Designing a minibinder against a DUF3127 domain-containing protein

The target is a DUF3127 domain-containing protein from unclassified Bacteroidota.

Target sequence: MAYQVQGKLLEKYETQVVNERFRKRELVLQYDENPNFSQFIKFELKQDRCSLLDNFAIGDKIEVNFNLTGRKWINKEGKVVYFTTLDAWKITALSAPAVENIENSETVQSQEVVNSNLAPESGKGDDLPF

Starting binder sequence: SEEELEEFVEKILQEVIEILIAKNAYVKIGGNPIPAAEFVMEFYESGLMSLEEVIEAVIKKLPGDDNKKVRELLKKMLKELKEAKKKAS

Co-folded model of the target and the binder:
């Protein structure tokens, strides 16, 4: 069953290699049911879908399309545990056309943008706790 | 023999999940720690990885010395699983 939700991109994590055949990427969406209650929802992007986040920045207003996935585990004594994962398969911009703003800026200042586009990405290969 | 292997694989899965829950074990993937039992269920039950592959990934992704006993137990179970698959061929 396919679902969608709109919110603000709060966290954009790096793509991780799970093993030689699989990679995944995580994001956190801030979803506000009303001004006083925020929900912080983790989504996963698997395989080629990891690149869907490349064009989005933290703070962007986005819509995430996803599937609900869930698993049940029962031990020998009948204790039950449930596991849920939200698998994102599409991400779209809502109302902040950064591309339009960039296009106007690039027309005016194209020389400086071209020279500075190869800044080092992350010089910190260190894993931070969070 | 094939039915016996499937039952043994299910037994190993049950033991792995039980250990990971009982020890409150977490794996580090990306920026977030994830309950190791959640990782196993996500990748094994969905068919993305074999039980062997997912156990190997957990062993690699469990952080620090605090998980030494858990890693040793998982390595033993992985060995038993590999031996059972060899016998079933």
């Amino acid at each position: 069953m396919a679902y969608q939700v709109q919110g603000k991109l709060l966290e954009k994590y790096e793509t991780q290699v799970v093993n030689e055949r699989f990679r995944k990427r995580e994001l956190v969406l801030q979803y506000d049911e009303n001004p006083n209650f925020s929900q912080f929802i983790k989504f996963e992007l698997k395989q080629d879908r990891c690149s869907l986040l490349d064009n989005f920045a933290i703070g962007d207003k986005i819509e995430v399309n996803f599937n609900l996935t869930g698993r049940k585990w029962i031990n020998k004594e009948g204790k039950v545990v449930y596991f849920t994962t939200l698998d994102a398969w599409k991400i779209t911009a809502l109302s902040a056309p950064a591309v339009e703003n960039i296009e106007n800026s690039e027309t005016v200042q194209s020389q400086e943008v071209v020279n500075s586009n190869l800044a080092p990405e992350s010089g910190k290969g260190d894993d931070l706790p969070f | 023999s094939e039915e016996e292997l499937e039952e043994f694989v299910e037994k190993i899965l049950q033991e792995v999940i039980e250990i990971l829950i009982a020890k409150n074990a977490y794996v580090k993937i990306g920026g977030n720690p994830i309950p190791a039992a959640e990782f196993v269920m996500e990748f094994y039950e969905s068919g993305l990885m074999s039980l062997e592959e997912v156990i190997e990934a957990v062993i690699k992704k469990l952080p620090g010395d605090d998980n030494k006993k858990v890693r040793e137990l998982l390595k033993k179970m992985l060995k038993e699983l590999k031996e059972a698959k060899k016998k079933a061929s």

All structures and binding effects described here are computed, and none has been measured.

1. Binding by the P33V/L48Y/E53D variant is predicted to trail that of the starting design. Originally, binder loop residue L48 rests against target F22 and K46, E53 forms a salt bridge with target R21, and P33 makes no lasting contact. The variant has no reliable docked arrangement, so we cannot tell which replacement is responsible.

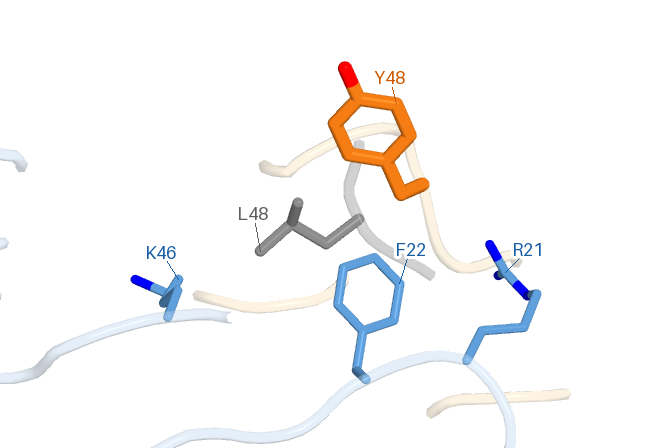
L48Y near target R21, F22 and K46, overlaid on the earlier pose, with the old side chain gray, the new one orange and target residues blue. Here and below, any dashes link polar atoms that lie close in one sampled model; some don't hold up in repeat predictions, and the text doesn't count them.

2. When introduced into this binder, A37H/E53I/K61I is predicted to impair binding. Binder A37 sits against target F83, and K61 hydrogen-bonds to the backbone of target V17. Isoleucine can supply neither that bond nor E53's salt bridge, a plausible cost, although this complex is too uncertain to inspect.

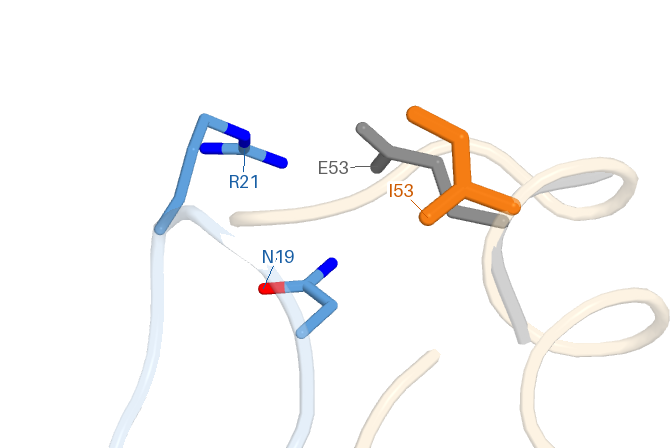
E53I near target N19 and R21, overlaid on the earlier pose.

3. Due to P33D/F39T/E45N, the modelled interaction is undermined. In the binder's second helix, F39 covers target V18 and E45 lies along target R71. Threonine offers much less nonpolar surface than phenylalanine, but without a dependable placement that explanation is conjecture.

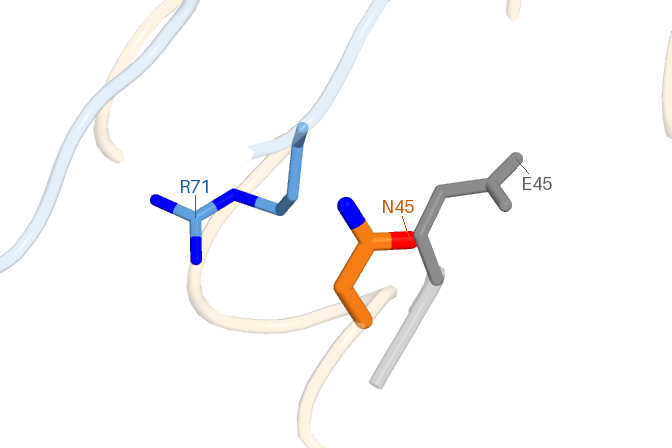
E45N beside target R71.

4. Our model suggests that I21Q/E38S hinders recognition of the target. Binder I21, in the first helix, touches target W73 and V81, while E38 leans on target F83. A polar glutamine and a short serine may cover these hydrophobic groups poorly. Again, no trustworthy complex emerges.

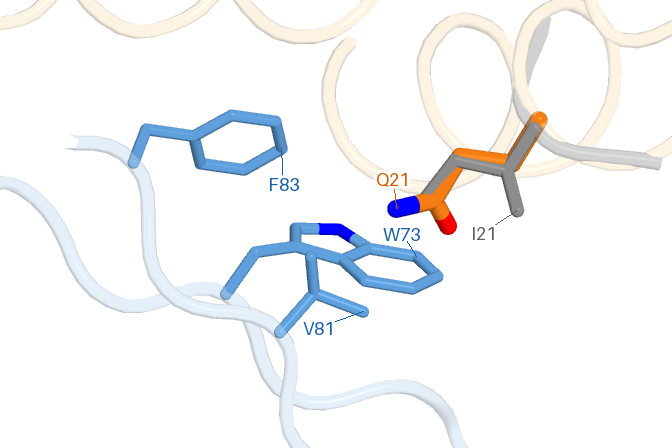
I21Q near target W73, V81 and F83, overlaid on the earlier pose.

5. With E18R/P33V/M41Q in place, predicted binding falls. Binder E18 contacts target W73, and M41 reaches target R71, W73 and F83 at once. A polar amide may suit that largely aromatic pocket less well than methionine, but the variant's position is unresolved. The starting design remains the current lead.

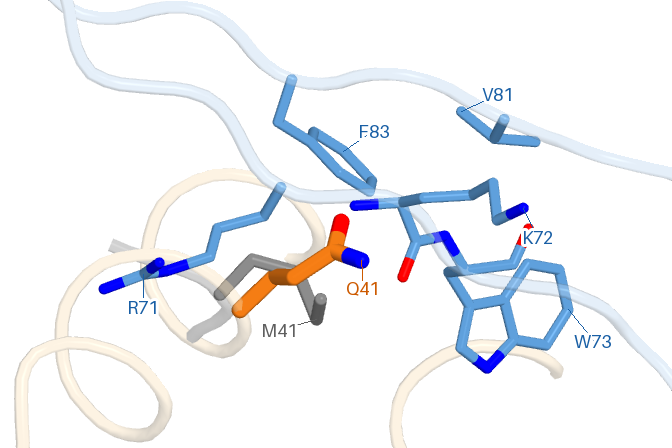
M41Q near target R71, K72, W73, V81 and F83, overlaid on the earlier pose.

6. Binding by the A57V variant is predicted to surpass that of the current lead. In the binder's third helix, alanine only grazes target V18, whereas valine sits firmly against it. The added hydrophobic contact apparently outweighs the loss of binder I29's contact with target Q16. A57V is carried forward.

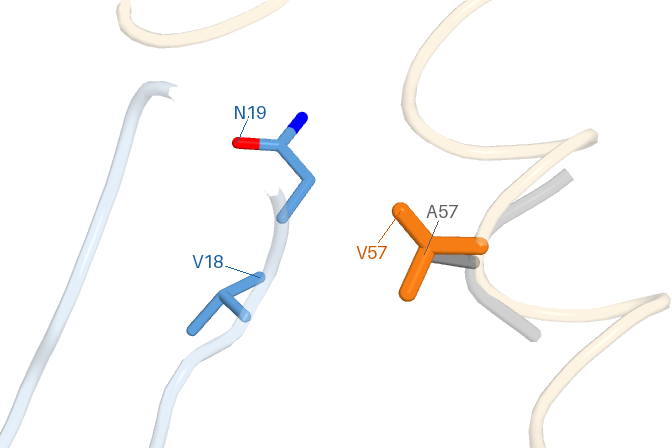
A57V beside target V18 and N19.

7. When introduced into the current lead, N32R/E45G/L48F is expected to impair binding. These binder positions previously touch target Y13, R71, and F22 with K46, respectively. The new complex cannot be placed with confidence. As in candidate 1, an aromatic ring replaces L48, which hints at limited room without establishing it.

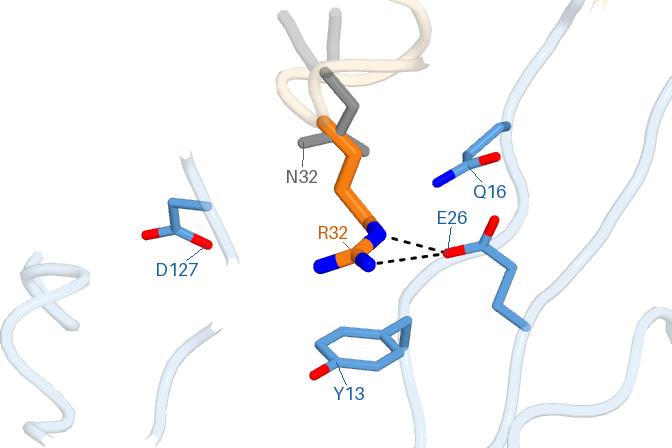
N32R with target Y13, Q16, E26 and D127.

8. Due to I21L/N32R/S46G, the predicted interaction is reinforced. On the binder's second strand, R32 keeps asparagine's contact with target Y13, adds target Q16 and forms a salt bridge with target E26. Binder L21 reaches target V81 as well as W73, and G46 brushes target R71 where serine had no steady partner. Charge pairing and fuller packing may both help, though neither is isolated. All three replacements join the lead.

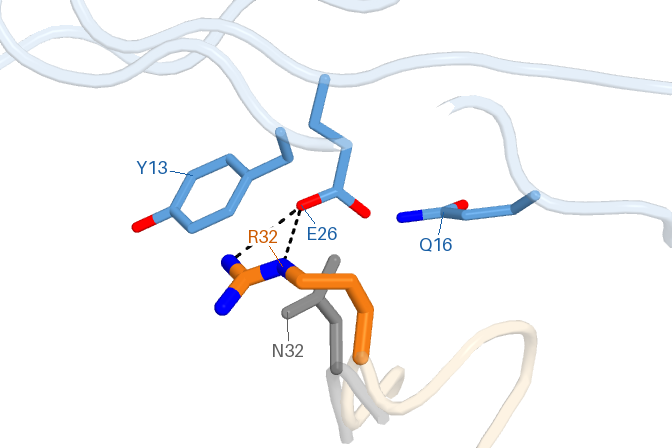
N32R with target Y13, Q16 and E26.

9. Our model suggests that Q14D/I17M enhances recognition of the target. Both lie in the binder's first helix. D14 preserves glutamine's hydrogen bond and packing with target W73 but loses a bond to the backbone of target I74. M17 spans target W73 and F83, where isoleucine touches only W73. A flexible side chain bridging two rings could explain the gain, but the replacements are tested only together. Both are kept.

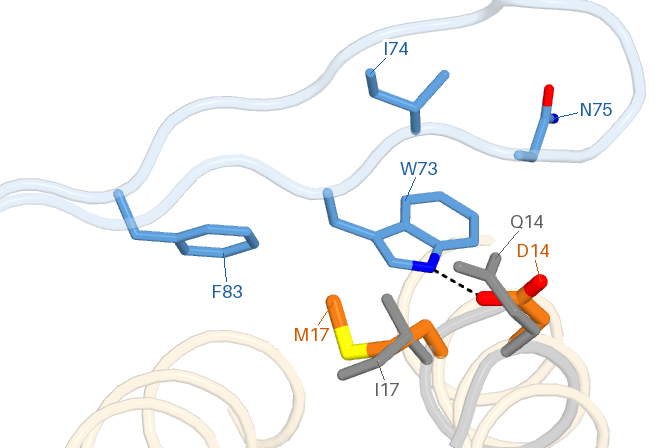
Q14D and I17M with target W73, I74, N75 and F83.

10. With E38V in place, modelled binding falls. Valine touches target F83 just as glutamate does, and binder I29 even gains a backbone hydrogen bond to target Q16. The contacts do not explain the decline.

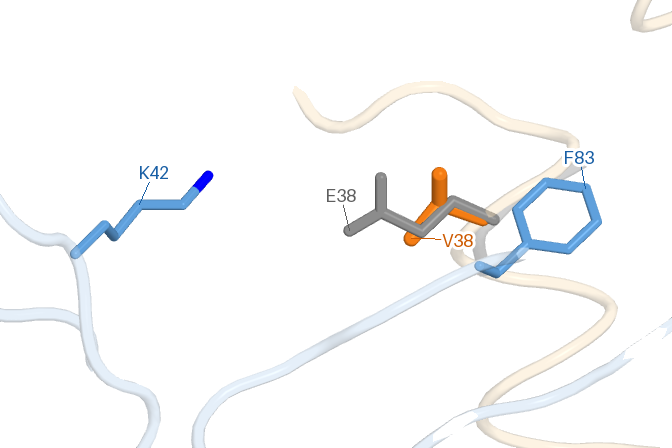
E38V near target K42 and F83.

11. Binding by the E42R variant is expected to trail that of the current lead. In the binder's second helix, E42 pairs with target K46 despite lying near the acidic target residues E44 and D87. Arginine pairs with E44 instead and hydrogen-bonds to target T85, but brings positive charge close to target K24 and K46. Binder A37 also loses target F83. This mixed-charge patch seems to prefer the acid.

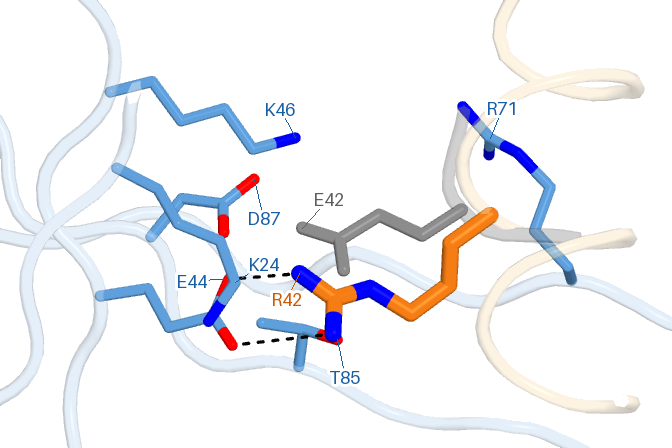
E42R among target K24, E44, K46, R71, T85 and D87.

12. When introduced into this binder, I34E is predicted to improve binding. On the second strand, isoleucine only skims target Q16, K24 and E26. Glutamate forms a salt bridge with K24, and binder I29 gains a backbone hydrogen bond to Q16. The salt bridge probably outweighs repulsion from nearby target E26 and E44. I34E enters the lead.

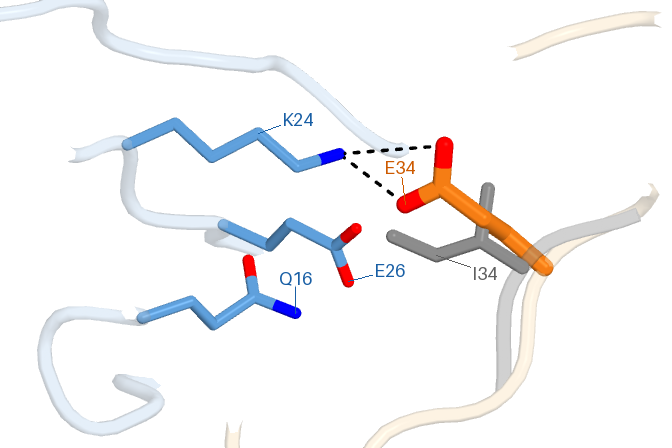
I34E with target Q16, K24 and E26.

13. Due to E18K/E38W/L48A, the computed interaction is severely undermined. Binder W38 keeps target F83, adds target E44 and hydrogen-bonds to target T85, while binder E42 gains bonds to target R71 and T85. However, binder K18 loses target K76 and A48 loses target K46. Binder I29 and R32 also give up their links to target Q16, and E45 leaves R71. Such scattered losses suggest a shifted interface, with no single replacement identifiable as the cause.

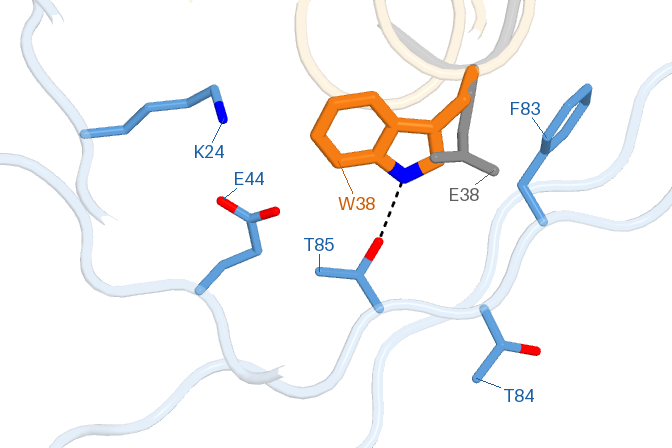
E38W with target K24, E44, F83, T84 and T85.

14. Our model suggests that E45D leaves recognition of the target about the same. Glutamate's packing against target R71 gives way to a salt bridge and a backbone hydrogen bond with that residue, and binder E18 gains a hydrogen bond to target N75. Extra polar contacts need not bring a net gain, perhaps because they displace bound water. The lead is unchanged.

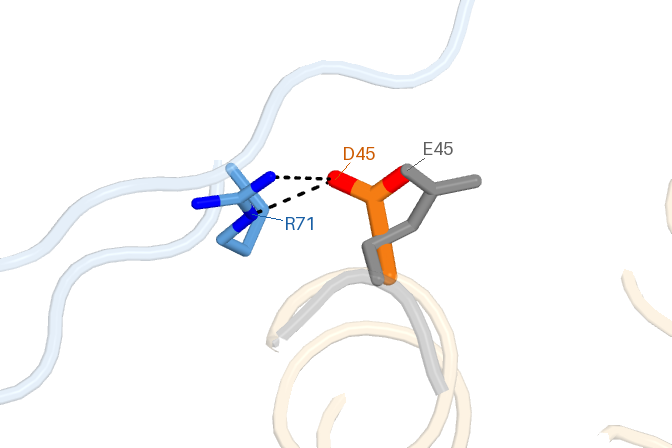
E45D beside target R71.

15. With E38Q/E45G in place, predicted binding rises. Binder Q38 retains contact with target F83 and adds hydrogen bonds to target T85 and the backbone of T84. Its amide can donate hydrogen bonds, which charged glutamate cannot. Binder G45 trades packing on target R71 for a backbone hydrogen bond. The credit cannot be divided, and both replacements are carried forward.

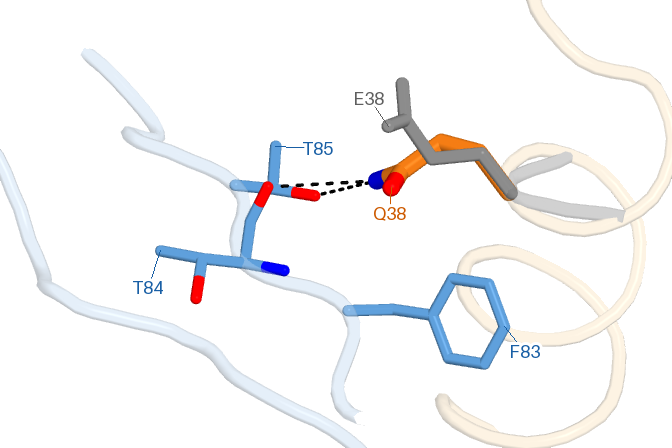
E38Q with target F83, T84 and T85, with the old binder overlaid on the new pose.

16. Binding by the D14E/R32N/K61E variant is predicted to trail that of the current lead. Binder E14 touches target K76 instead of bonding to W73. N32 exchanges arginine's salt bridge and packing for a backbone hydrogen bond to target E26, and E61 loses lysine's faint contact with target V17 and V18. Binder I29 and V57 also lose links to target Q16 and N19, respectively. The losses at W73 and E26 are plausible contributors.

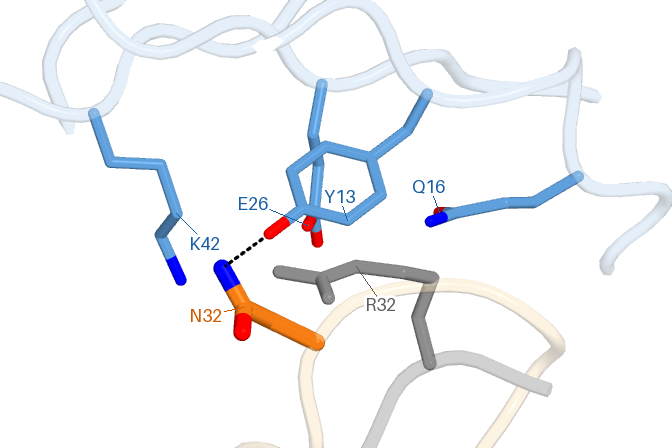
R32N with target Y13, Q16, E26 and K42.

The best design is candidate 15, which carries Q14D/I17M/I21L/N32R/I34E/E38Q/E45G/S46G/A57V. Its interface is confidently modelled, and its predicted binding is far better than that of the starting design.

Final binder sequence: SEEELEEFVEKILDEVMEILLAKNAYVKIGGRPEPAAQFVMEFYGGGLMSLEEVIEVVIKKLPGDDNKKVRELLKKMLKELKEAKKKAS

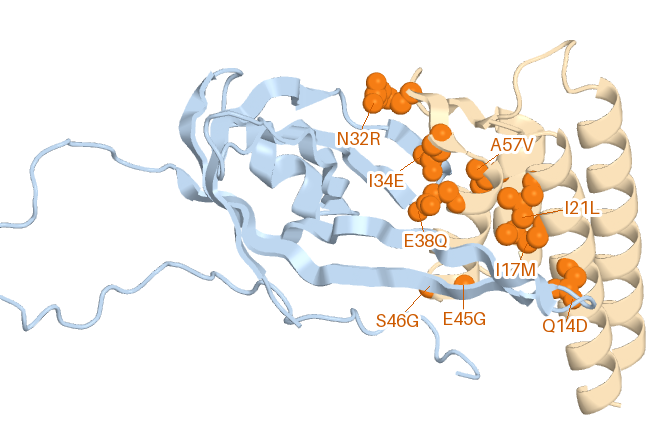
The whole final complex, with the target pale blue, the binder pale orange and side chains that differ from the start as orange spheres.

The predictions favor hydrophobic coverage of two target patches. Around target W73 and F83, this comes from binder M17, L21, A37 and M41, with D14 hydrogen-bonding to W73. Around target V18 and F22, it comes from binder I29, F39, F43, L48, M49 and V57, the last supported by a single replacement.

They also favor matched charges: binder E34 with target K24, E42 with K46, R32 with E26 and E53 with R21. Only the first two are tested alone. The favored design has an amide at binder position 38 to bond with target T84 and T85, and glycine at 45, whose backbone bonds to target R71.

The clearest things to avoid are arginine at binder position 42 and valine at 38. More tentatively, since these changes come only in groups, the predictions disfavor polar residues at 21, 39 and 41, tryptophan at 38, and replacing L48 or E53.